The target was the TAR DNA-binding protein 43 N-terminal domain-containing protein from Clupeocephala, possibly a single domain of it.

Target sequence: MTECYIRVAEDENEEPMEIPSEEDGTVLLSTVAAQFPGACGLRYRSPVSQCMRGVRLVEGVLHAPESDWSNLVYVVNYPKGKIRSGSIGFI

Starting minibinder sequence: MEEYREIARALQEEQYRLYKLRRAVKNKDLKEFLREPMYQAIRLYALALRQIEREEPPEEIERTLRETREKLMEINMMLAIIMALE

Structure prediction before any mutation:
């Protein structure tokens, strides 16, 4: 309830960027895309299973995988074609 | 609409430049002071992208792009002052 942002990176091992969340605790895909042009979703590594899992995306809105975002580092998904220009949006 | 995408692209480049500069600020209190202005700029830019995508009225898109630019100029001035102190 006090979390006002999520931590997002292009790779699990990169320093994450803070992406502001909405008042209701969700995150808009457009807000992610503002820092990661072309982003189409997020994924995360489950702390229990160690498997990568997708973040639920409904009508441009990303929803926390549990009751909250749990201070995990979320990794950006890009469409096929692998646009790996870092966080730069002018390519 | 392509005109607006070009303006937005330029603003994103500036936003990213300022984000990197904020990350480089050494004083933790000053870095934290910049957090909310940076988030406001991110949200404004995201709104502009949504408006362009949805082809909302030009006056709305232009207003959001102007507000984004103004916030980025404000952040740039604050960073210039902070960097001069370090």
């Amino acid at each position: 309830m006090t979390e006002c942002y999520i931590r997002v990176a292009e790779d699990e091992n990169e320093e994450p960027m803070e992406i502001p969340s909405e008042e209701d605790g969700t995150v808009l895909l457009s807000t992610v895309a503002a820092q990661f042009p072309g982003a189409c979703g997020l994924r995360y590594r489950s702390p229990v299973s160690q498997c990568m899992r997708g973040v639920r995306l409904v009508e441009g809105v990303l929803h926390a995988p549990e009751s909250d975002w749990s201070n995990l580092v979320y990794v950006v998904n890009y469409p096929k074609g692998k646009i790996r220009s870092g966080s730069i949006g002018f390519i | 609409m392509e005109e607006y995408r070009e303006i937005a692209r330029a603003l994103q480049e500036e936003q990213y430049r300022l984000y990197k500069l904020r990350r480089a600020v050494k004083n933790k209190d000053l870095k934290e002071f910049l957090r909310e202005p940076m988030y406001q700029a991110i949200r404004l830019y995201a709104l502009a992208l949504r408006q362009i995508e949805r082809e909302e009225p030009p006056e709305e898109i232009e207003r959001t792009l102007r507000e984004t630019r103004e916030k980025l100029m404000e952040i740039n001035m604050m960073l210039a002052i902070i960097m001069a102190l370090e």

All structures and effects on binding described here were computed, and none has been tested by experiment.

Round 1 changed Ala46 to Asn in the binder's second helix, which loosened its predicted hold on the target. Neither the starting design nor the variant could be placed on the target with confidence, so no particular contact explained the decline. The starting design remained the baseline, the best design so far.

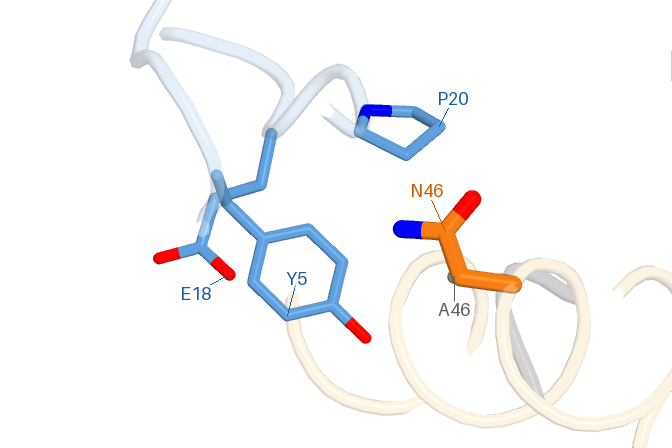
Ala46 to Asn near target Tyr5, Glu18 and Pro20, with the old binder laid onto the new pose; in close-ups the old side chain is gray, the new one orange and target residues blue. Each close-up shows one of several predicted models, with close polar atoms joined by dashes; the description keeps to bonds found in a majority of the models.

In round 2, Arg50 to Leu, also in the second helix, sent predicted binding sharply upward. The binder now settled into a defined position, with Leu50 just grazing target Ser30. So light a contact hardly explained the gain, and removing a long, charged side chain may have mattered as much as adding a nonpolar one. The substitution was carried forward.

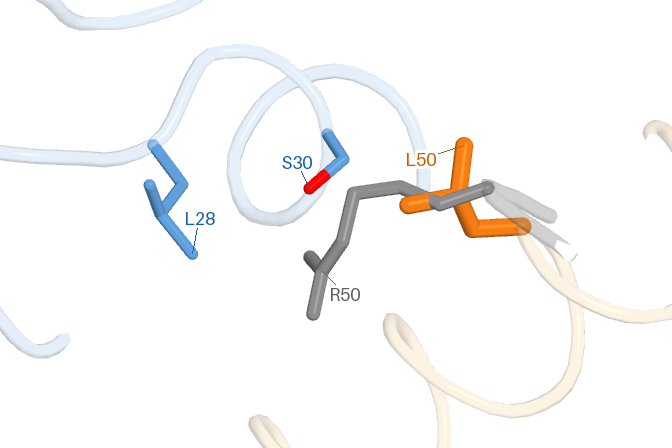
Arg50 to Leu, shown with target Leu28 and Ser30.

Round 3 tried Tyr39 to Arg in the second helix, which on this prediction would make binding much weaker. The tyrosine had rested against target Tyr5, Glu18 and Pro20 and hydrogen-bonded to Glu18. Arginine formed a salt bridge with Glu18 and still met Tyr5, but it left Pro20, and the binder shifted.

Binder Tyr19 traded its hydrogen bond to the backbone of target Glu18 for one to that of Glu15, while binder Lys31 paired with Glu15 and Arg35 leaned against Glu18. Meanwhile, binder Arg22 lost its salt bridge to Glu18, and Gln12 its hydrogen bond to target Gln35. The new charge pairs apparently could not repay the loss of a ring that suited the site. The baseline was kept.

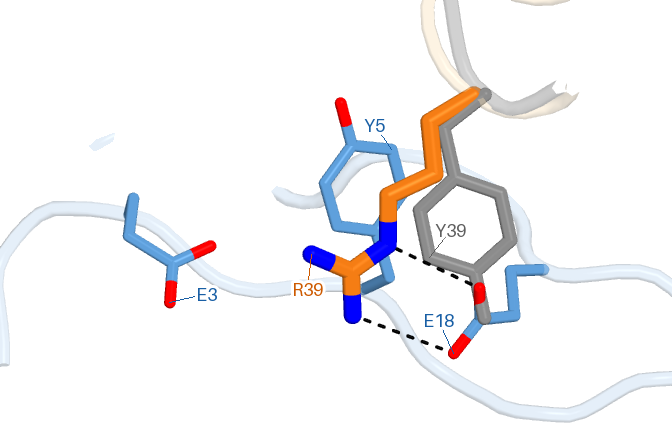
Tyr39 to Arg beside target Glu3, Tyr5 and Glu18, with the old binder laid onto the new pose.

By the model's reckoning, the round 4 variant, Glu32 to Asn, was a far weaker binder than the baseline. Glu32, in the second helix, had made no lasting contact with the target, yet the variant had no reliable placement. The contacts did not explain this, although asparagine's poorer tendency to form helices may have contributed. Glu32 stayed.

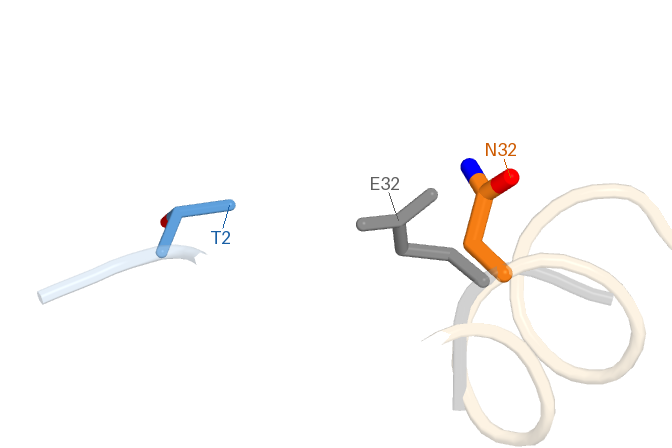
Glu32 to Asn near target Thr2, with the variant laid onto the earlier design's pose.

In round 5, Arg22 to Asn in the first helix appeared to hurt predicted binding badly. The arginine had formed a salt bridge with target Glu18, and with asparagine the binder's position became uncertain. A short, neutral amide has neither the reach nor the charge for that pairing, which suggested that the bridge helped to anchor the binder. Arg22 was retained.

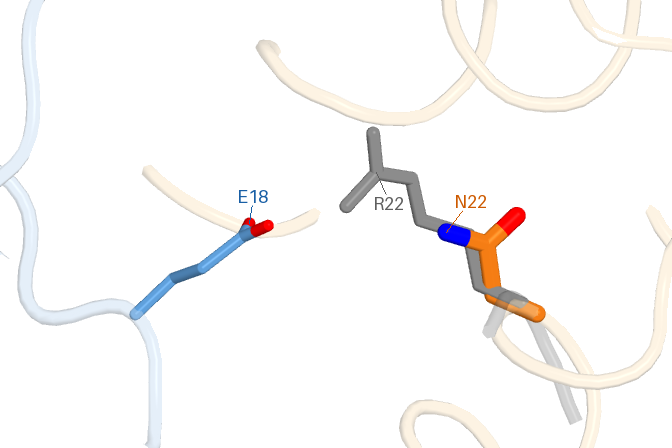
Arg22 to Asn beside target Glu18, with the variant laid onto the earlier design's pose.

Round 6 changed Leu50 to Asn and left the modeled hold much looser than the baseline's. The light touch on target Ser30 gave way to a complex with no dependable arrangement. Asparagine is close to leucine in size and carries no charge, so simply removing arginine could not account for round 2. The position seemed to favor a nonpolar, helix-forming side chain, and Leu50 stayed.

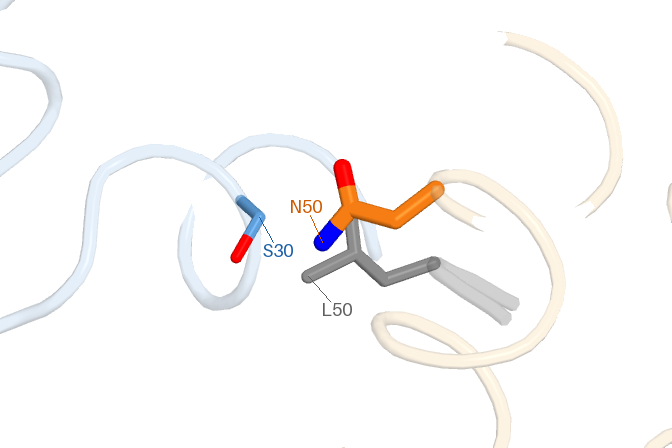
Leu50 to Asn, shown with target Ser30.

With Tyr16 to Arg in round 7, predicted binding moved steeply upward. The tyrosine, in the first helix, had no persistent partner on the target. Arginine lay against target Met17 and hydrogen-bonded to both the backbone and the side chain of Gln35. Its flexible stem and hydrogen-donating tip probably reached polar groups that the rigid ring could not. This variant became the baseline.

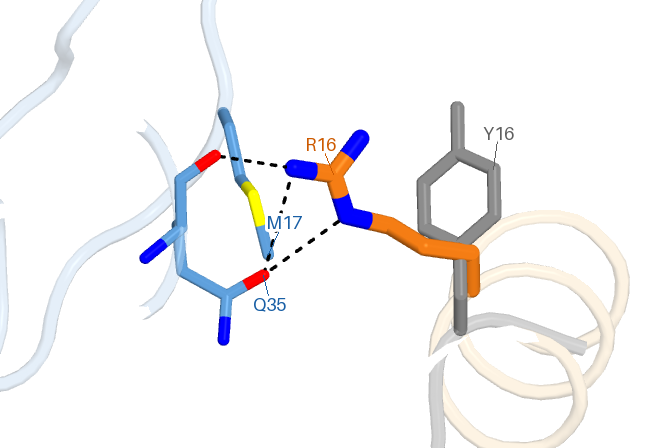
Tyr16 to Arg, shown with target Met17 and Gln35.

Round 8 tested Met78 to Leu, which on this prediction would make binding about the same. Neither side chain at this position in the third helix engaged the target steadily. An exchange of similar hydrophobic residues away from the interface plausibly had little to disturb, and it was not adopted.

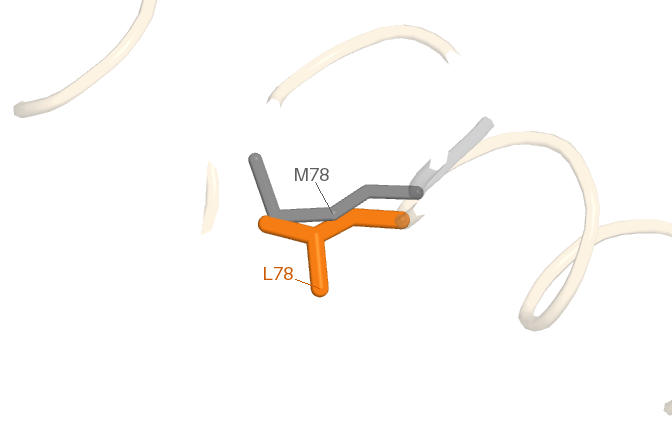
Met78 to Leu, with no target residue close enough to be drawn.

The model rated the round 9 variant, Lys28 to Glu, about as good a binder as the baseline. This second-helix residue made no sustained target contact with either charge. Elsewhere, binder Arg23 came to rest against target Glu15 and binder Arg16 drew away from target Met17, with little net effect. The baseline was unchanged.

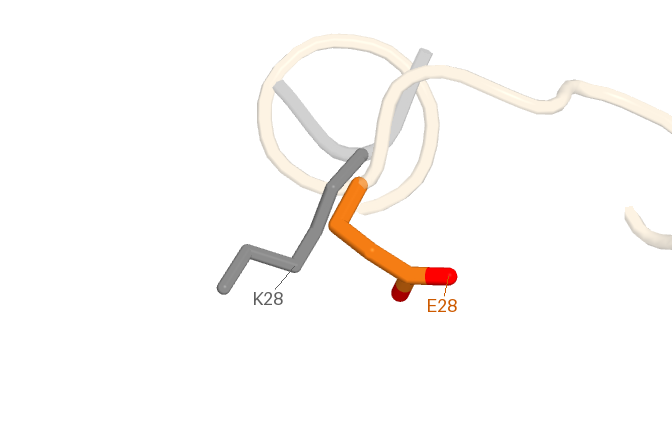
Lys28 to Glu, with no target residue near enough to appear.

In round 10, Ala46 to Met seemed to do great harm to predicted binding. In the baseline, the alanine's methyl group sat against target Thr31, whereas the methionine variant could not be positioned reliably. The second helix probably approached too closely here to admit a longer side chain. The decline with asparagine in round 1 fitted that reading, although it came from an uncertain complex. Ala46 was kept.

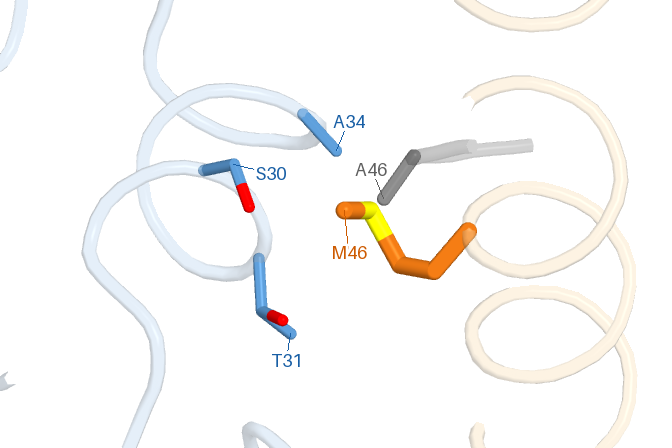
Ala46 to Met, shown with target Ser30, Thr31 and Ala34.

Round 11 changed Arg16 to Phe, leaving the predicted hold looser. The hydrogen bonds to target Gln35 and the contact with Met17 disappeared, and phenylalanine, like the original tyrosine, found no stable partner. Binder Arg23 gained contact with target Glu15 and a hydrogen bond to the backbone of Pro16, but these did not make up the difference. Both aromatic residues thus pointed to the value of arginine's polar reach, and Arg16 remained.

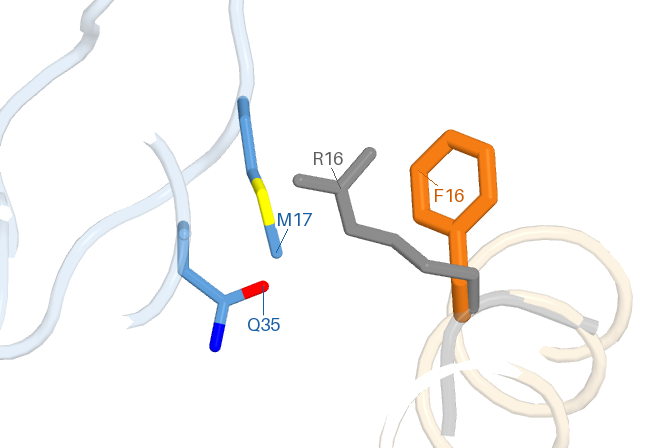
Arg16 to Phe, shown with target Met17 and Gln35.

For Arg23 to Thr in round 12, predicted binding moved appreciably in neither direction. The arginine, in the first helix, had formed a salt bridge with target Glu15, while threonine made no regular contact. Unlike the bridge from Arg22, this one appeared dispensable, perhaps because a pairing with a loop residue can remain mobile and exposed to water. The baseline stood.

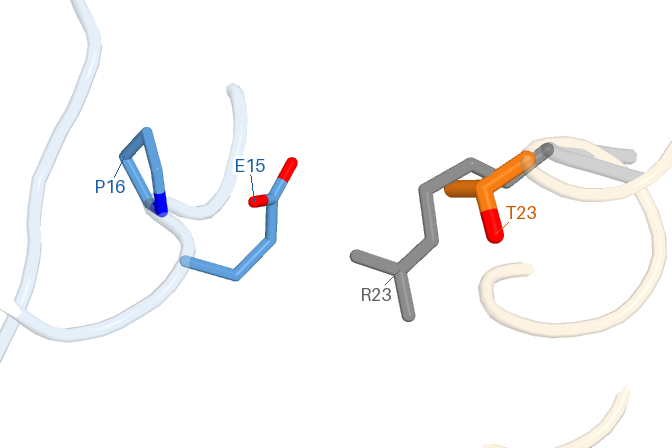
Arg23 to Thr, shown with target Glu15 and Pro16.

Round 13 introduced Tyr45 to Asp in the second helix, a substitution expected to make binding much weaker. The tyrosine had lain against target Ala34, but aspartate only brushed Ala34 and Gln35. Binder Gln12 and Arg16 also lost hydrogen bonds to Gln35. New contacts from binder Arg23 to target Glu15, and from Arg35 and Tyr39 to target Glu3, did not compensate. The large ring probably both covered a nonpolar spot and supported the neighboring hydrogen bonds, as a short acid could not. Tyr45 was retained.

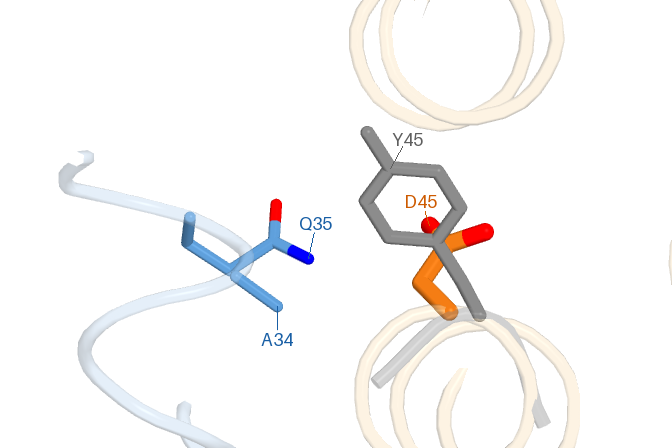
Tyr45 to Asp, shown with target Ala34 and Gln35.

In round 14, the model judged the Arg35 to Trp variant a far weaker binder than the baseline. This second-helix arginine had rested on target Tyr5 and formed a salt bridge with Glu18. Tryptophan lay against target Tyr5 and Glu3, and binder Arg23 gained contact with Glu15, but the bridge was gone. Added bulk seemed a poor replacement for positive charge beside Glu18, so Arg35 stayed.

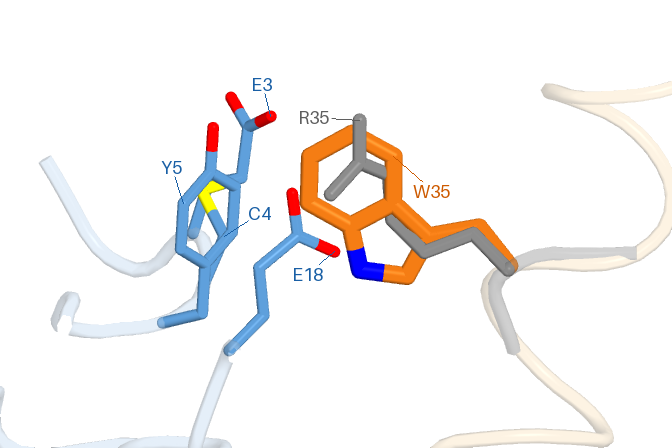
Arg35 to Trp, shown with target Glu3, Cys4, Tyr5 and Glu18.

In round 15, Gln12 to Asn in the first helix looked roughly neutral for predicted binding. The shorter amide preserved the hydrogen bond to target Gln35, although nearby binder Gln15 lost its own bond to that residue. The group around Gln35 apparently tolerated some rearrangement. The substitution was not carried forward.

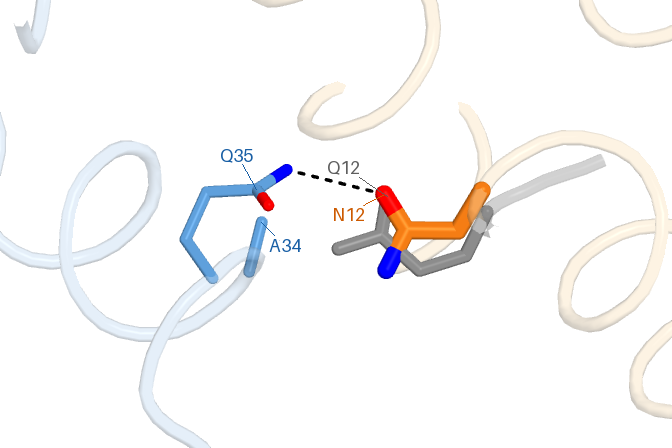
Gln12 to Asn, shown with target Ala34 and Gln35.

Round 16 changed Tyr39 to His and tightened the predicted hold on the target. Histidine kept the contacts with target Tyr5, Glu18 and Pro20 and the hydrogen bond to Glu18, giving up only the tyrosine's contact with Cys4. Binder Arg35 gained a hydrogen bond to Tyr5, while Arg23 met target Glu15 and hydrogen-bonded to the backbone of Pro16.

The Arg23 contacts had also appeared in a weaker variant, in round 11, so they were unlikely to be the whole explanation. More plausibly, a smaller ring preserved the fit against Pro20 that arginine had lost in round 3 while letting its neighbors settle. This variant became the baseline.

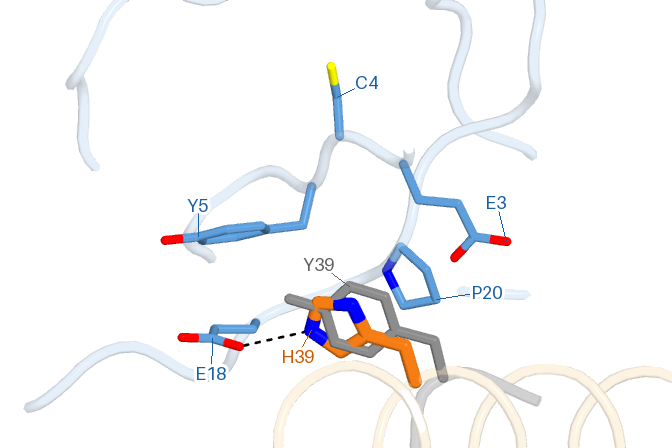
Tyr39 to His, shown with target Glu3, Cys4, Tyr5, Glu18 and Pro20.

With Glu36 to Asp in round 17, predicted binding showed no clear movement. Neither acid at this second-helix position kept in contact with the target, so shortening the side chain while preserving its charge probably changed little. Glu36 was kept.

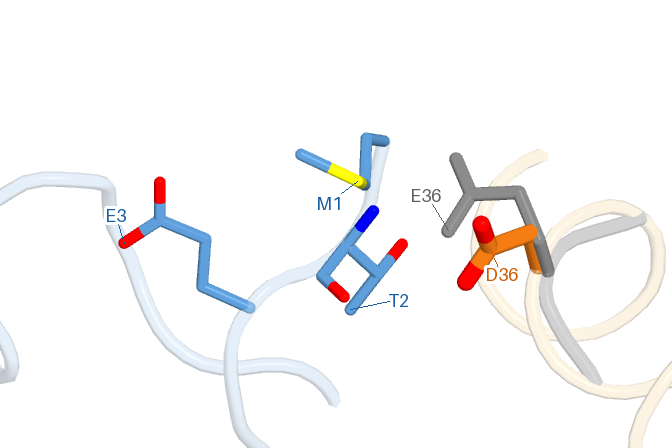
Glu36 to Asp, shown with target Met1, Thr2 and Glu3.

The best design overall was that of round 16, which combined Arg50 to Leu, Tyr16 to Arg and Tyr39 to His. It was predicted to bind far better than the starting design, through a confidently modeled interface.

Final sequence: MEEYREIARALQEEQRRLYKLRRAVKNKDLKEFLREPMHQAIRLYALALLQIEREEPPEEIERTLRETREKLMEINMMLAIIMALE

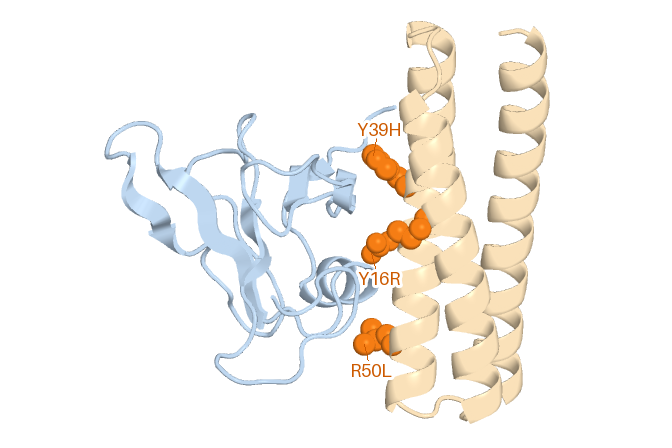
The whole final complex, with the target pale blue, the binder pale orange and the side chains that differ from the start as orange spheres.

Taken together, the predictions favored a binder that surrounded Glu18, on a strand of the target, with positive charges and hydrogen-bond donors. Binder Arg22 and Arg35 supplied salt bridges, and Tyr19 bonded to the backbone while resting against target Met17. At position 39, a compact polar ring did best, hydrogen-bonding to Glu18 and fitting against target Tyr5 and Pro20. Binder Ile42 and Arg43 also covered Pro20, with Arg43 reaching the backbone of target Ser21 and the charge of Glu22, although neither was varied.

Along the target's helical stretch from Ser30 to Gln35, the predictions favored close, largely nonpolar contact: leucine at binder position 50 by Ser30, a small alanine at 46 against Thr31, and Tyr45 with the untested Leu49 over Ala34. Target Gln35 called for polar partners, above all Arg16, supported by amides at binder positions 12 and 15.

The models disfavored larger residues at binder position 46, polar or charged ones at 50, a short acid at 45, aromatic rings at 16, arginine at 39 and loss of the arginines at 22 or 35. Positions 23, 28, 36 and 78 tolerated the substitutions tried, but Glu32 to Asn showed that even a residue without a steady target contact could be costly to change.